The binder covers a largely helical surface of its target, a helix-turn-helix transcriptional regulator from Hyphomonadaceae. The patch takes in several helices and the loops between them, mixing small and nonpolar side chains with acidic ones.

The target sequence is: MTRKPDPSVDYQIGQRIRSARIEASMTQSDLGQALGCSSQQIHKYERGSNRVSAGTLFIIAEALGQNLEWFFLDAKKPDAVQFSGSYQIH

The starting binder is a nanobody, numbered sequentially along its chain: QVQLVETGGGLVQAGGSLRLSCAASGNIASFSYMGWYRQAPGKQRELVAAIVRIGMEIYADSVQGRFTISRDNAKNAVYLQMNSLTPEDTAVYFCNAKKRGPDLTGPAEPYWGQGTQVTVSS

Computed backbone of the complex, before any changes:
């Protein structure tokens, strides 16, 4: 059973990947080398048309020398996120 | 503050080799990213090679197979071995390092060297 991803979160992460890659003066091919994927796959991540797994994002952060949490800065929380009864927000 | 100093540049004939060194004033083991960049006159700065904390190496297509990046934490230095040089490799070469800040929500903090000239004559 698959849950449809929130496009605005994936879009924000993609934009940050692109921004950090350009700041690092890397091509999409350079970043693809780090992930073992094509430059076309990097392009899709950057546009937010493919969801980036947590493991993939970790590798991206390492390849770009960026802090992992930075990719989520100012990202909107998904509207449909459910909280368990044991989870408390401070 | 962290300072990076490049050495090893100079004039070399086409087909020759050079080894660039980047000495750091801080502990290089604390950097999440270390890399070499180059900028030729009238061109934008481009990545040459990078090495990250987990040991992954990244190379620009134009240098793949000819250049090798390495890191020696004991000597607190990063190296770029450049073989089979051509006049198109002529540029100022810069050492770059990024350090994860204590606040993991902020961008990584970049550090740059002053650059070293590499000139490859035909």
């Amino acid at each position: 059973m698959t849950r449809k991803p929130d496009p605005s979160v994936d879009y924000q992460i993609g934009q940050r990947i692109r921004s950090a890659r350009i700041e690092a003066s890397m091509t999409q091919s350079d970043l693809g080398q780090a992930l073992g994927c094509s430059s076309q796959q990097i392009h899709k991540y950057e546009r937010g048309s493919n969801r980036v797994s947590a493991g993939t994002l970790f590798i991206i952060a390492e390849a770009l020398g960026q802090n992992l949490e930075w990719f989520f800065l100012d990202a909107k929380k998904p509207d449909a996120v459910q909280f368990s009864g044991s989870y408390q927000i401070h | 503050q962290v300072q990076l100093v490049e050495t090893g540049g100079g004039l070399v004939q086409a087909g020759g080799s050079l080894r660039l060194s980047c000495a750091a004033s801080g502990n290089i083991a604390s950097f999440s990213y270390m890399g070499w960049y180059r900028q030729a006159p009238g061109k934008q700065r481009e990545l040459v090679a990078a090495i990250v904390r987990i040991g992954m190496e990244i190379y620009a297509d134009s240098v793949q197979g000819r250049f090798t990046i390495s890191r020696d934490n004991a000597k607190n230095a990063v190296y770029l071995q450049m073989n089979s040089l051509t006049p198109e490799d002529t540029a100022v070469y810069f050492c770059n390092a990024k350090k994860r800040g204590p606040d993991l929500t902020g961008p990584a903090e970049p550090y740059w060297g002053q650059g070293t000239q590499v000139t490859v004559s035909s």

All structures and binding outcomes here are computational estimates, and none has been measured. Each candidate is built on the best design so far, called the template, and compared with it.

## Candidate 1: positions 32 and 100

With leucine in place of Ser32 in CDR1 and isoleucine in place of Arg100 in CDR3, the binder is predicted to perform like the template, which is kept. Position 32 only grazes the target either way. Isoleucine gives up the salt bridge to target Glu62 and most of the contact with Asn67, suggesting that this bridge is dispensable.

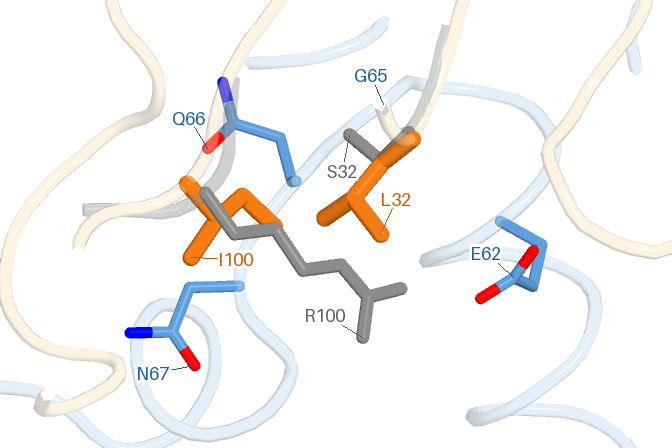
Leucine in place of Ser32 and isoleucine in place of Arg100 near target Glu62 and Asn67, with old side chains gray, new ones orange and target residues blue. Throughout, dashed lines are the polar contacts of just the one model drawn; the discussion ignores those that don't recur across predictions.

## Candidate 2: positions 33 and 105

For arginine in place of Tyr33 in CDR1 and phenylalanine in place of Thr105 in CDR3, the predicted result is a large gain, and this becomes the template. Tyrosine lay against target Met26 and Ala63 through Gly65. Arginine stays against Leu64 and Gly65 and hydrogen-bonds to the backbone of Ala63, where a helix end offers carbonyls that may suit a positive donor. Phenylalanine extends threonine's contact with target Glu69 to Leu73. This comparison alone cannot divide the credit.

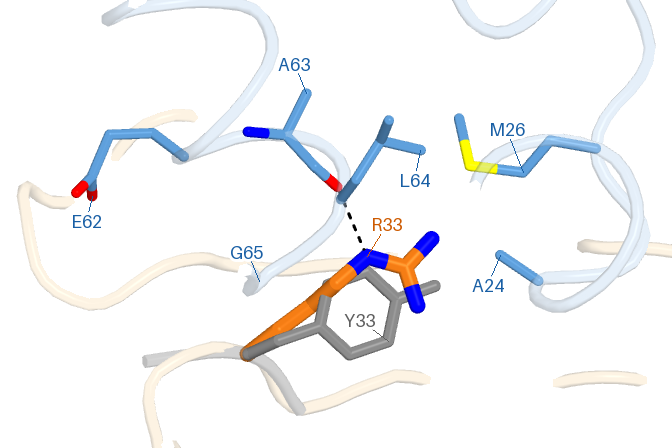
Arginine in place of Tyr33, with target Met26, Ala63, Leu64 and Gly65.

## Candidate 3: positions 33 and 105

Leucine in place of both Arg33 and Phe105 sharply reduces predicted binding, and the template stands. Leu105 preserves phenylalanine's contacts, but Leu33 cannot donate the hydrogen bond and touches only target Leu64. The binder's Met56 also loses its packing on target Ile59, Glu62 and Ala63. Position 33 is therefore the likelier cause.

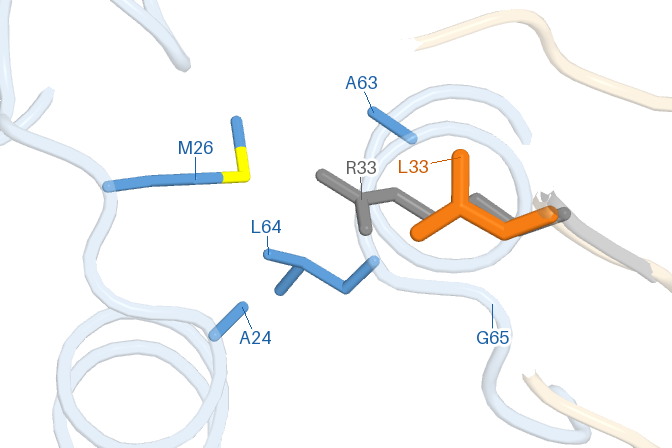
Leucine in place of Arg33, with target Ala63, Leu64 and Gly65.

## Candidate 4: positions 56 and 101

With arginine in place of Met56 in CDR2 and tyrosine in place of Gly101 in CDR3, the binder is expected to bind far worse, so neither is kept. Methionine rests on target Ala34, Ile59, Glu62 and Ala63. Arginine hydrogen-bonds to the Ala34 backbone but leaves Glu62 and Ala63, and its charge may suit this mostly nonpolar spot poorly. Position 101 hardly reaches target Asn67 in either form, although replacing glycine could constrain the loop.

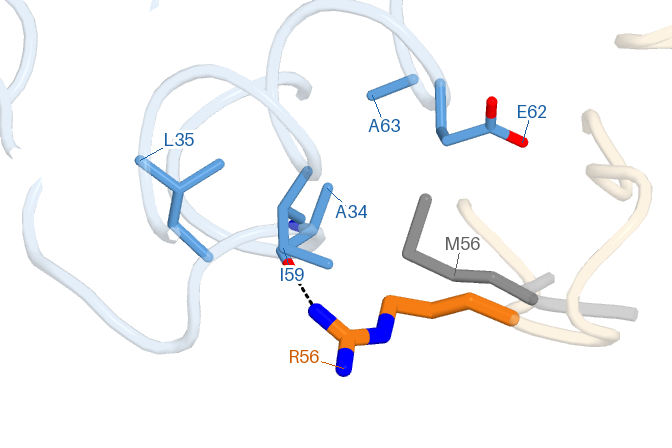
Arginine in place of Met56, with target Ala34, Ile59, Glu62 and Ala63.

## Candidate 5: positions 52 and 105

Given threonine in place of Val52 in CDR2 and proline in place of Phe105, the binder matches the template in prediction and does not replace it. Threonine trades valine's contact with target Ala63 for a hydrogen bond to Glu62. Proline still meets target Glu69 and Leu73, so an aromatic ring appears unnecessary there.

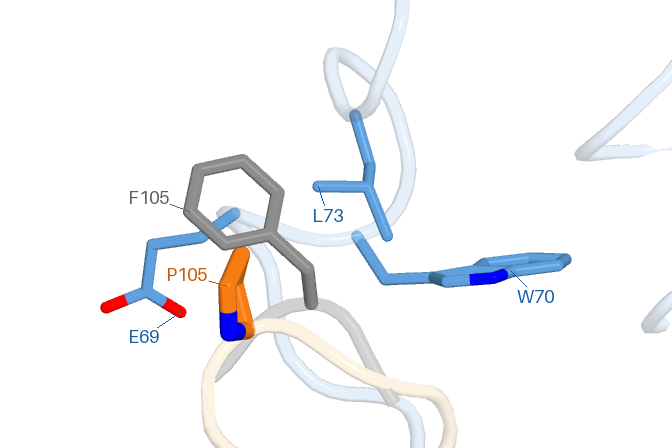
Proline in place of Phe105, with target Glu69, Trp70 and Leu73.

## Candidate 6: positions 106 and 107

For tryptophan in place of Gly106 and aspartate in place of Pro107, both in CDR3, the computed result is a large loss, and the template remains. Tryptophan, like glycine, only brushes the target, while aspartate abandons proline's packing on target Trp70. The binder's Lys98 also loses its salt bridge to target Glu23. The glycine-proline pair may shape the loop as well as presenting a nonpolar ring to Trp70.

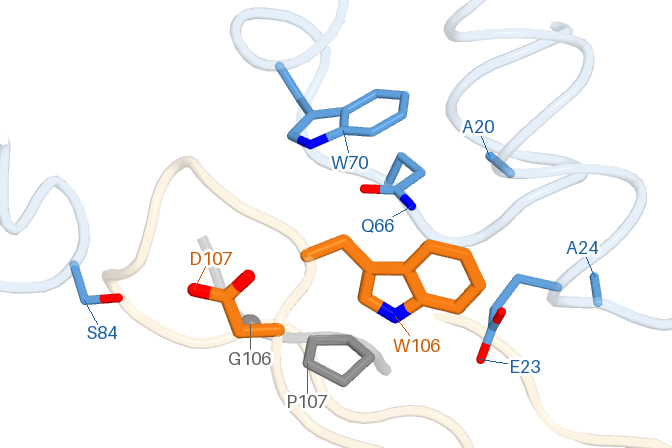
Tryptophan in place of Gly106 and aspartate in place of Pro107, with target Gln66 and Trp70.

## Candidate 7: positions 33 and 52

Tyrosine in place of Arg33, together with threonine in place of Val52, reduces predicted binding and is not retained. Tyrosine recovers its packing on target Met26 and Ala63 but lacks arginine's backbone hydrogen bond. Threonine touches target Glu62 without bonding to it, and the binder's Asp61 comes near the like-charged target Asp30. Since Thr52 was tolerated in candidate 5, losing arginine is the more probable cause.

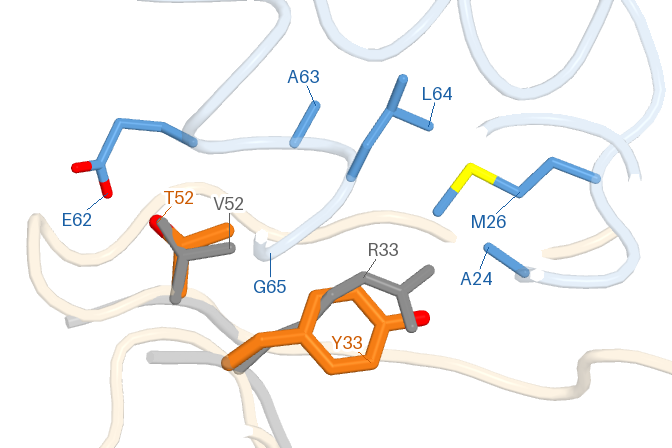
Tyrosine in place of Arg33 and threonine in place of Val52, with target Met26 and Glu62 through Gly65.

## Candidate 8: positions 98 and 110

With isoleucine in place of Lys98 and histidine in place of Pro110, both in CDR3, the binder is expected to bind better, and it becomes the template. Lysine's salt bridge to target Glu23 and hydrogen bond to the Leu64 backbone give way to isoleucine packing on Gly65. Histidine lies against target Glu23 and Ala24, where proline scarcely made contact. Added packing may outweigh polar bonds that compete with water, though neither mutation is tested alone.

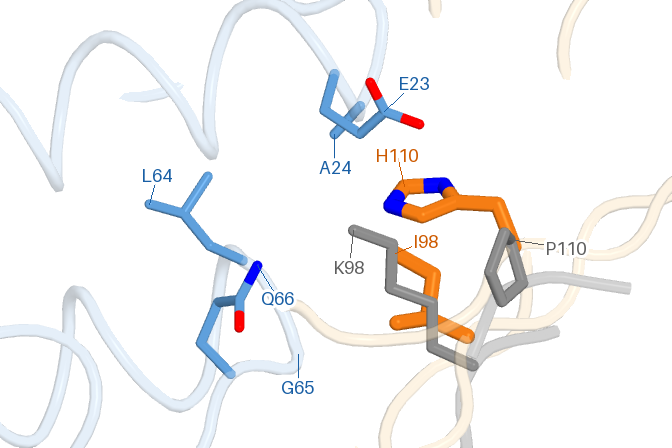
Isoleucine in place of Lys98 and histidine in place of Pro110, with target Glu23, Ala24 and Gly65.

## Candidate 9: positions 33 and 100

Carrying histidine in place of both Arg33 and Arg100, the binder underperforms the template in prediction and is set aside. His33 keeps the hydrogen bond to the target's Ala63 backbone. His100 exchanges the Glu62 salt bridge and a bond to the Gln66 backbone for a bond to Asn67. Because candidate 1 tolerated losing that bridge, arginine's charge or reach at position 33 may matter beyond the hydrogen bond itself.

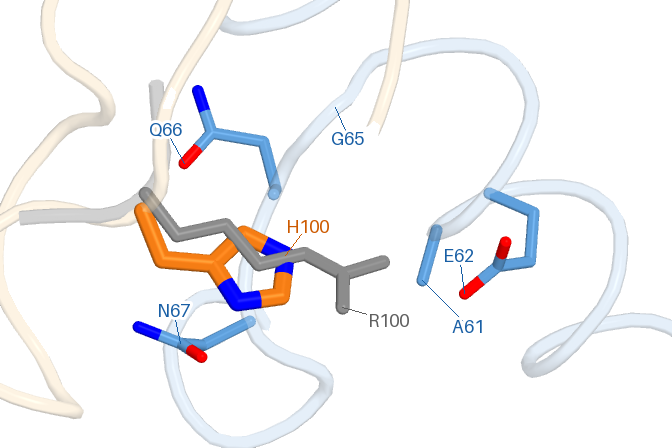
Histidine in place of Arg100, with target Glu62, Gln66 and Asn67.

## Candidate 10: positions 103 and 108

For isoleucine in place of Asp103 and glutamine in place of Ala108, both in CDR3, the predicted result is a loss, leaving the template unchanged. Position 103 stays marginal to target Asn67. Alanine's backbone hydrogen-bonds to target Gln66, whereas glutamine loses that bond and only skims nearby residues. The longer side chain may keep the loop from settling closely.

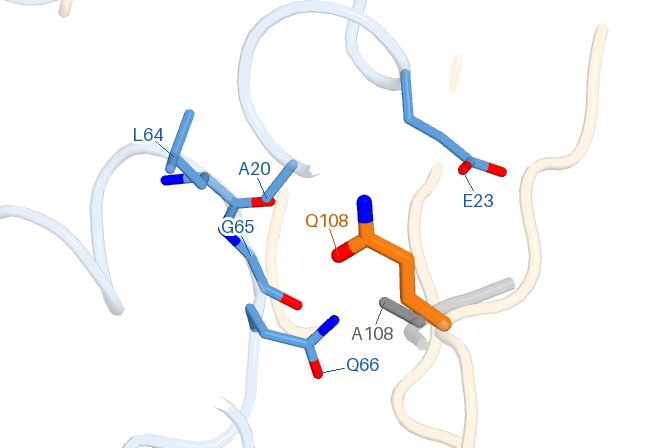
Glutamine in place of Ala108, with target Glu23, Gly65 and Gln66.

## Candidate 11: positions 105 and 110

Methionine in place of Phe105 and tyrosine in place of His110 leave predicted binding about as it was, and the template is kept. Methionine holds target Glu69 but releases Leu73. Tyrosine reproduces histidine's packing on target Glu23 and Ala24 and adds a hydrogen bond to the Ala24 backbone, so either ring seems acceptable.

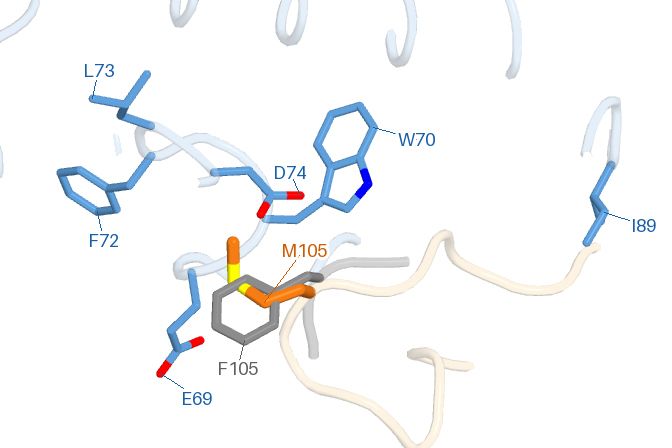
Methionine in place of Phe105, with target Glu69, Trp70 and Leu73.

## Candidate 12: positions 54 and 100

With leucine in place of Ile54 in CDR2 and tyrosine in place of Arg100, the binder is expected to bind about equally well, so the template stands. Leucine covers target Phe58 and Glu62 just as isoleucine does. Tyrosine retains the packing on target Gln66 and Asn67 without arginine's polar bonds, again suggesting that those bonds are optional.

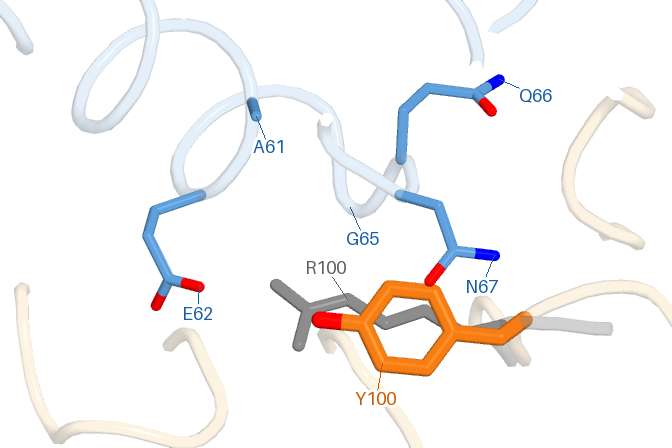
Tyrosine in place of Arg100, with target Glu62, Gln66 and Asn67.

## Candidate 13: positions 56 and 104

Given tyrosine in place of both Met56 and the CDR3 residue Leu104, the binder is predicted to underperform the template and is dropped. Tyr56 bonds to the target's Ala34 backbone but leaves Ile59, Glu62 and Ala63, echoing arginine at this position. Tyr104 keeps leucine's contact with target Glu69 but loses its backbone hydrogen bond with Trp70. That bond also lapsed in candidate 12 without evident cost, which points toward position 56.

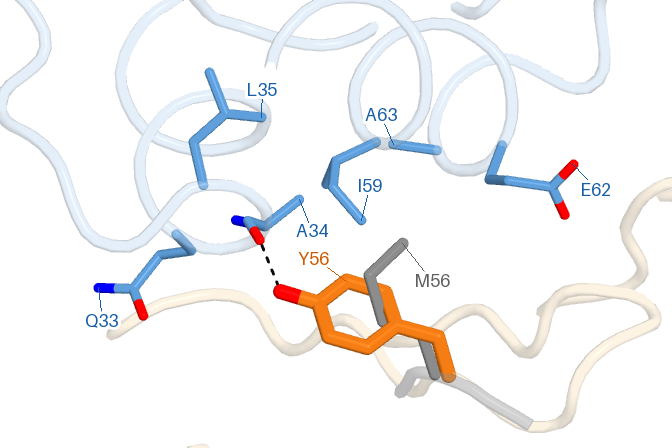
Tyrosine in place of Met56, with target Ala34, Ile59, Glu62 and Ala63.

## Candidate 14: positions 32 and 108

For alanine in place of Ser32 and serine in place of Ala108, the computed result is a gain, giving a new template. Ala32 still rests on target Gly65 but loses serine's hydrogen bond to its backbone. Ser108 keeps the backbone bond to target Gln66 and adds hydrogen bonds to Gln66 and the Gly65 backbone. A small hydroxyl probably fits where glutamine did not, although Ala32 may also contribute.

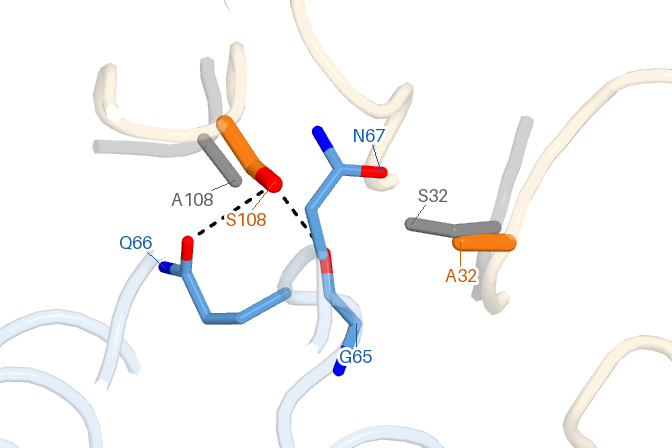
Serine in place of Ala108 and alanine in place of Ser32, with target Gly65, Gln66 and Asn67.

## Candidate 15: positions 52 and 105

Threonine in place of both Val52 and Phe105 leaves predicted binding essentially unchanged, and neither is adopted. Thr52 adds a hydrogen bond to target Glu62, while Thr105 touches Leu73 but no longer Glu69. That the original threonine can return at position 105 suggests that Arg33 supplied most of the gain in candidate 2.

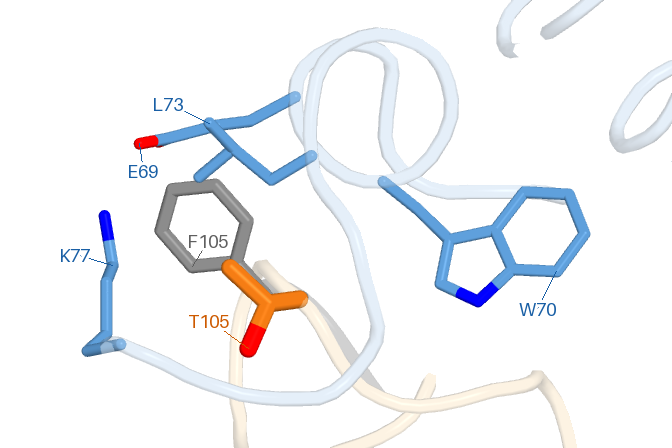
Threonine in place of Phe105, with target Glu69 and Leu73.

## Candidate 16: positions 56 and 58

With leucine in place of Met56 and tyrosine in place of Ile58, both in CDR2, the binder is expected to bind worse, and the template remains. Tyrosine preserves isoleucine's contacts with target Ala34 and Ala63, but leucine merely grazes Ile59 and loses Glu62 and Ala63. Nonpolar character alone seems insufficient at position 56, where methionine's flexible, unbranched chain may give a better fit.

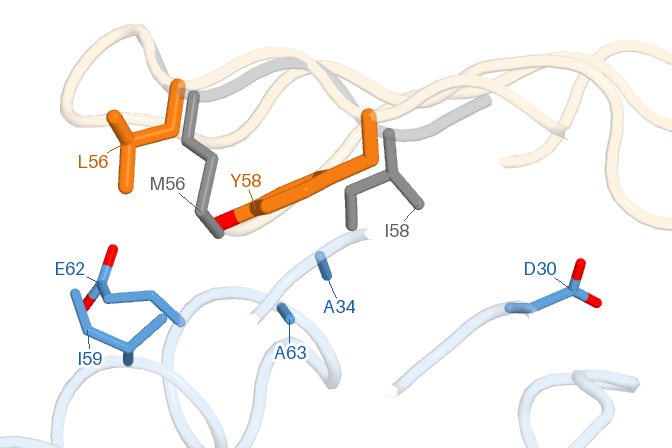
Tyrosine in place of Ile58 and leucine in place of Met56, with target Ala34, Ile59, Glu62 and Ala63.

## Candidate 17: positions 54 and 103

With arginine in place of Ile54 and glutamate in place of Asp103, the binder is predicted to perform like the template, which is retained. Arginine keeps the packing on target Phe58 and forms a salt bridge to Glu62, while position 103 stays peripheral. The binder's Arg53 and Arg100 already pair with that glutamate in the template, so another charge may add little.

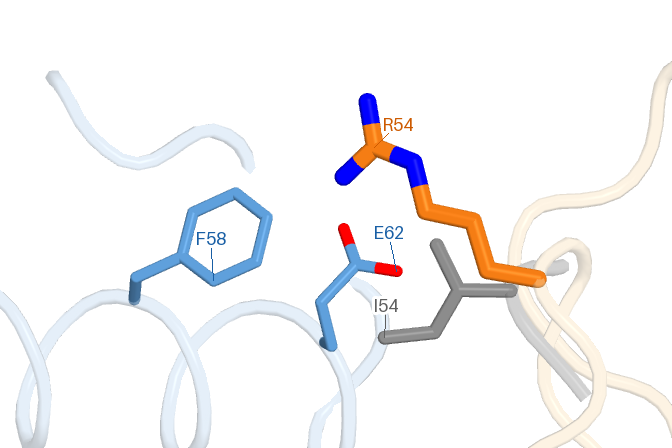
Arginine in place of Ile54, with target Phe58 and Glu62.

## The resulting interface

The best design is candidate 14, which carries Ala32, Arg33, Ile98, Phe105, Ser108 and His110. It is predicted to bind far better than the starting nanobody, with a confidently modelled interface.

Its sequence is: QVQLVETGGGLVQAGGSLRLSCAASGNIASFARMGWYRQAPGKQRELVAAIVRIGMEIYADSVQGRFTISRDNAKNAVYLQMNSLTPEDTAVYFCNAIKRGPDLFGPSEHYWGQGTQVTVSS

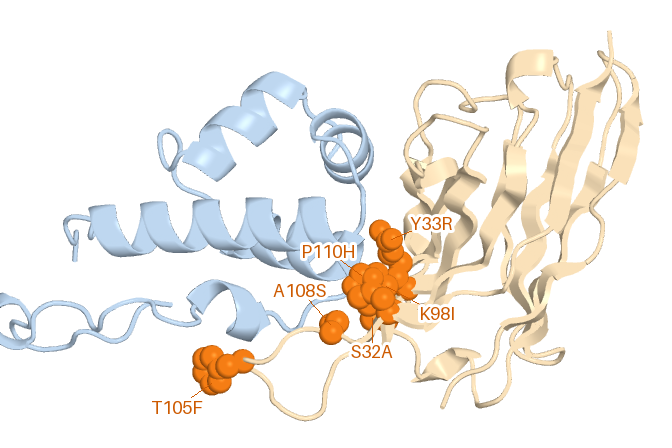
The final complex, with the target pale blue, the binder pale orange and side chains that differ from the start as orange spheres.

Because the mutations came in pairs, preferences at single positions are inferences. The predictions favor a binder that closely fits the target's helix end and loop from Glu62 to Gln66. They favor arginine at binder position 33, bonding to the target's Ala63 backbone, and methionine at 56, lying across target Ile59, Glu62 and Ala63. In CDR3 they favor a small hydrogen-bonding residue at 108, nonpolar isoleucine at 98 paired with an aromatic ring at 110, and the Gly106-Pro107 pair beside target Trp70. The binder's Tyr37, Leu47 and Arg53 also contact the target but were never varied.

Binder positions 52, 54, 100 and 105 appear more permissive, and extra polar bonds to target Glu62 bring no evident predicted benefit. The predictions disfavor leucine, tyrosine or histidine at 33, a charged, aromatic or branched side chain at 56, a long one at 108, and bulk and charge in place of the glycine-proline pair.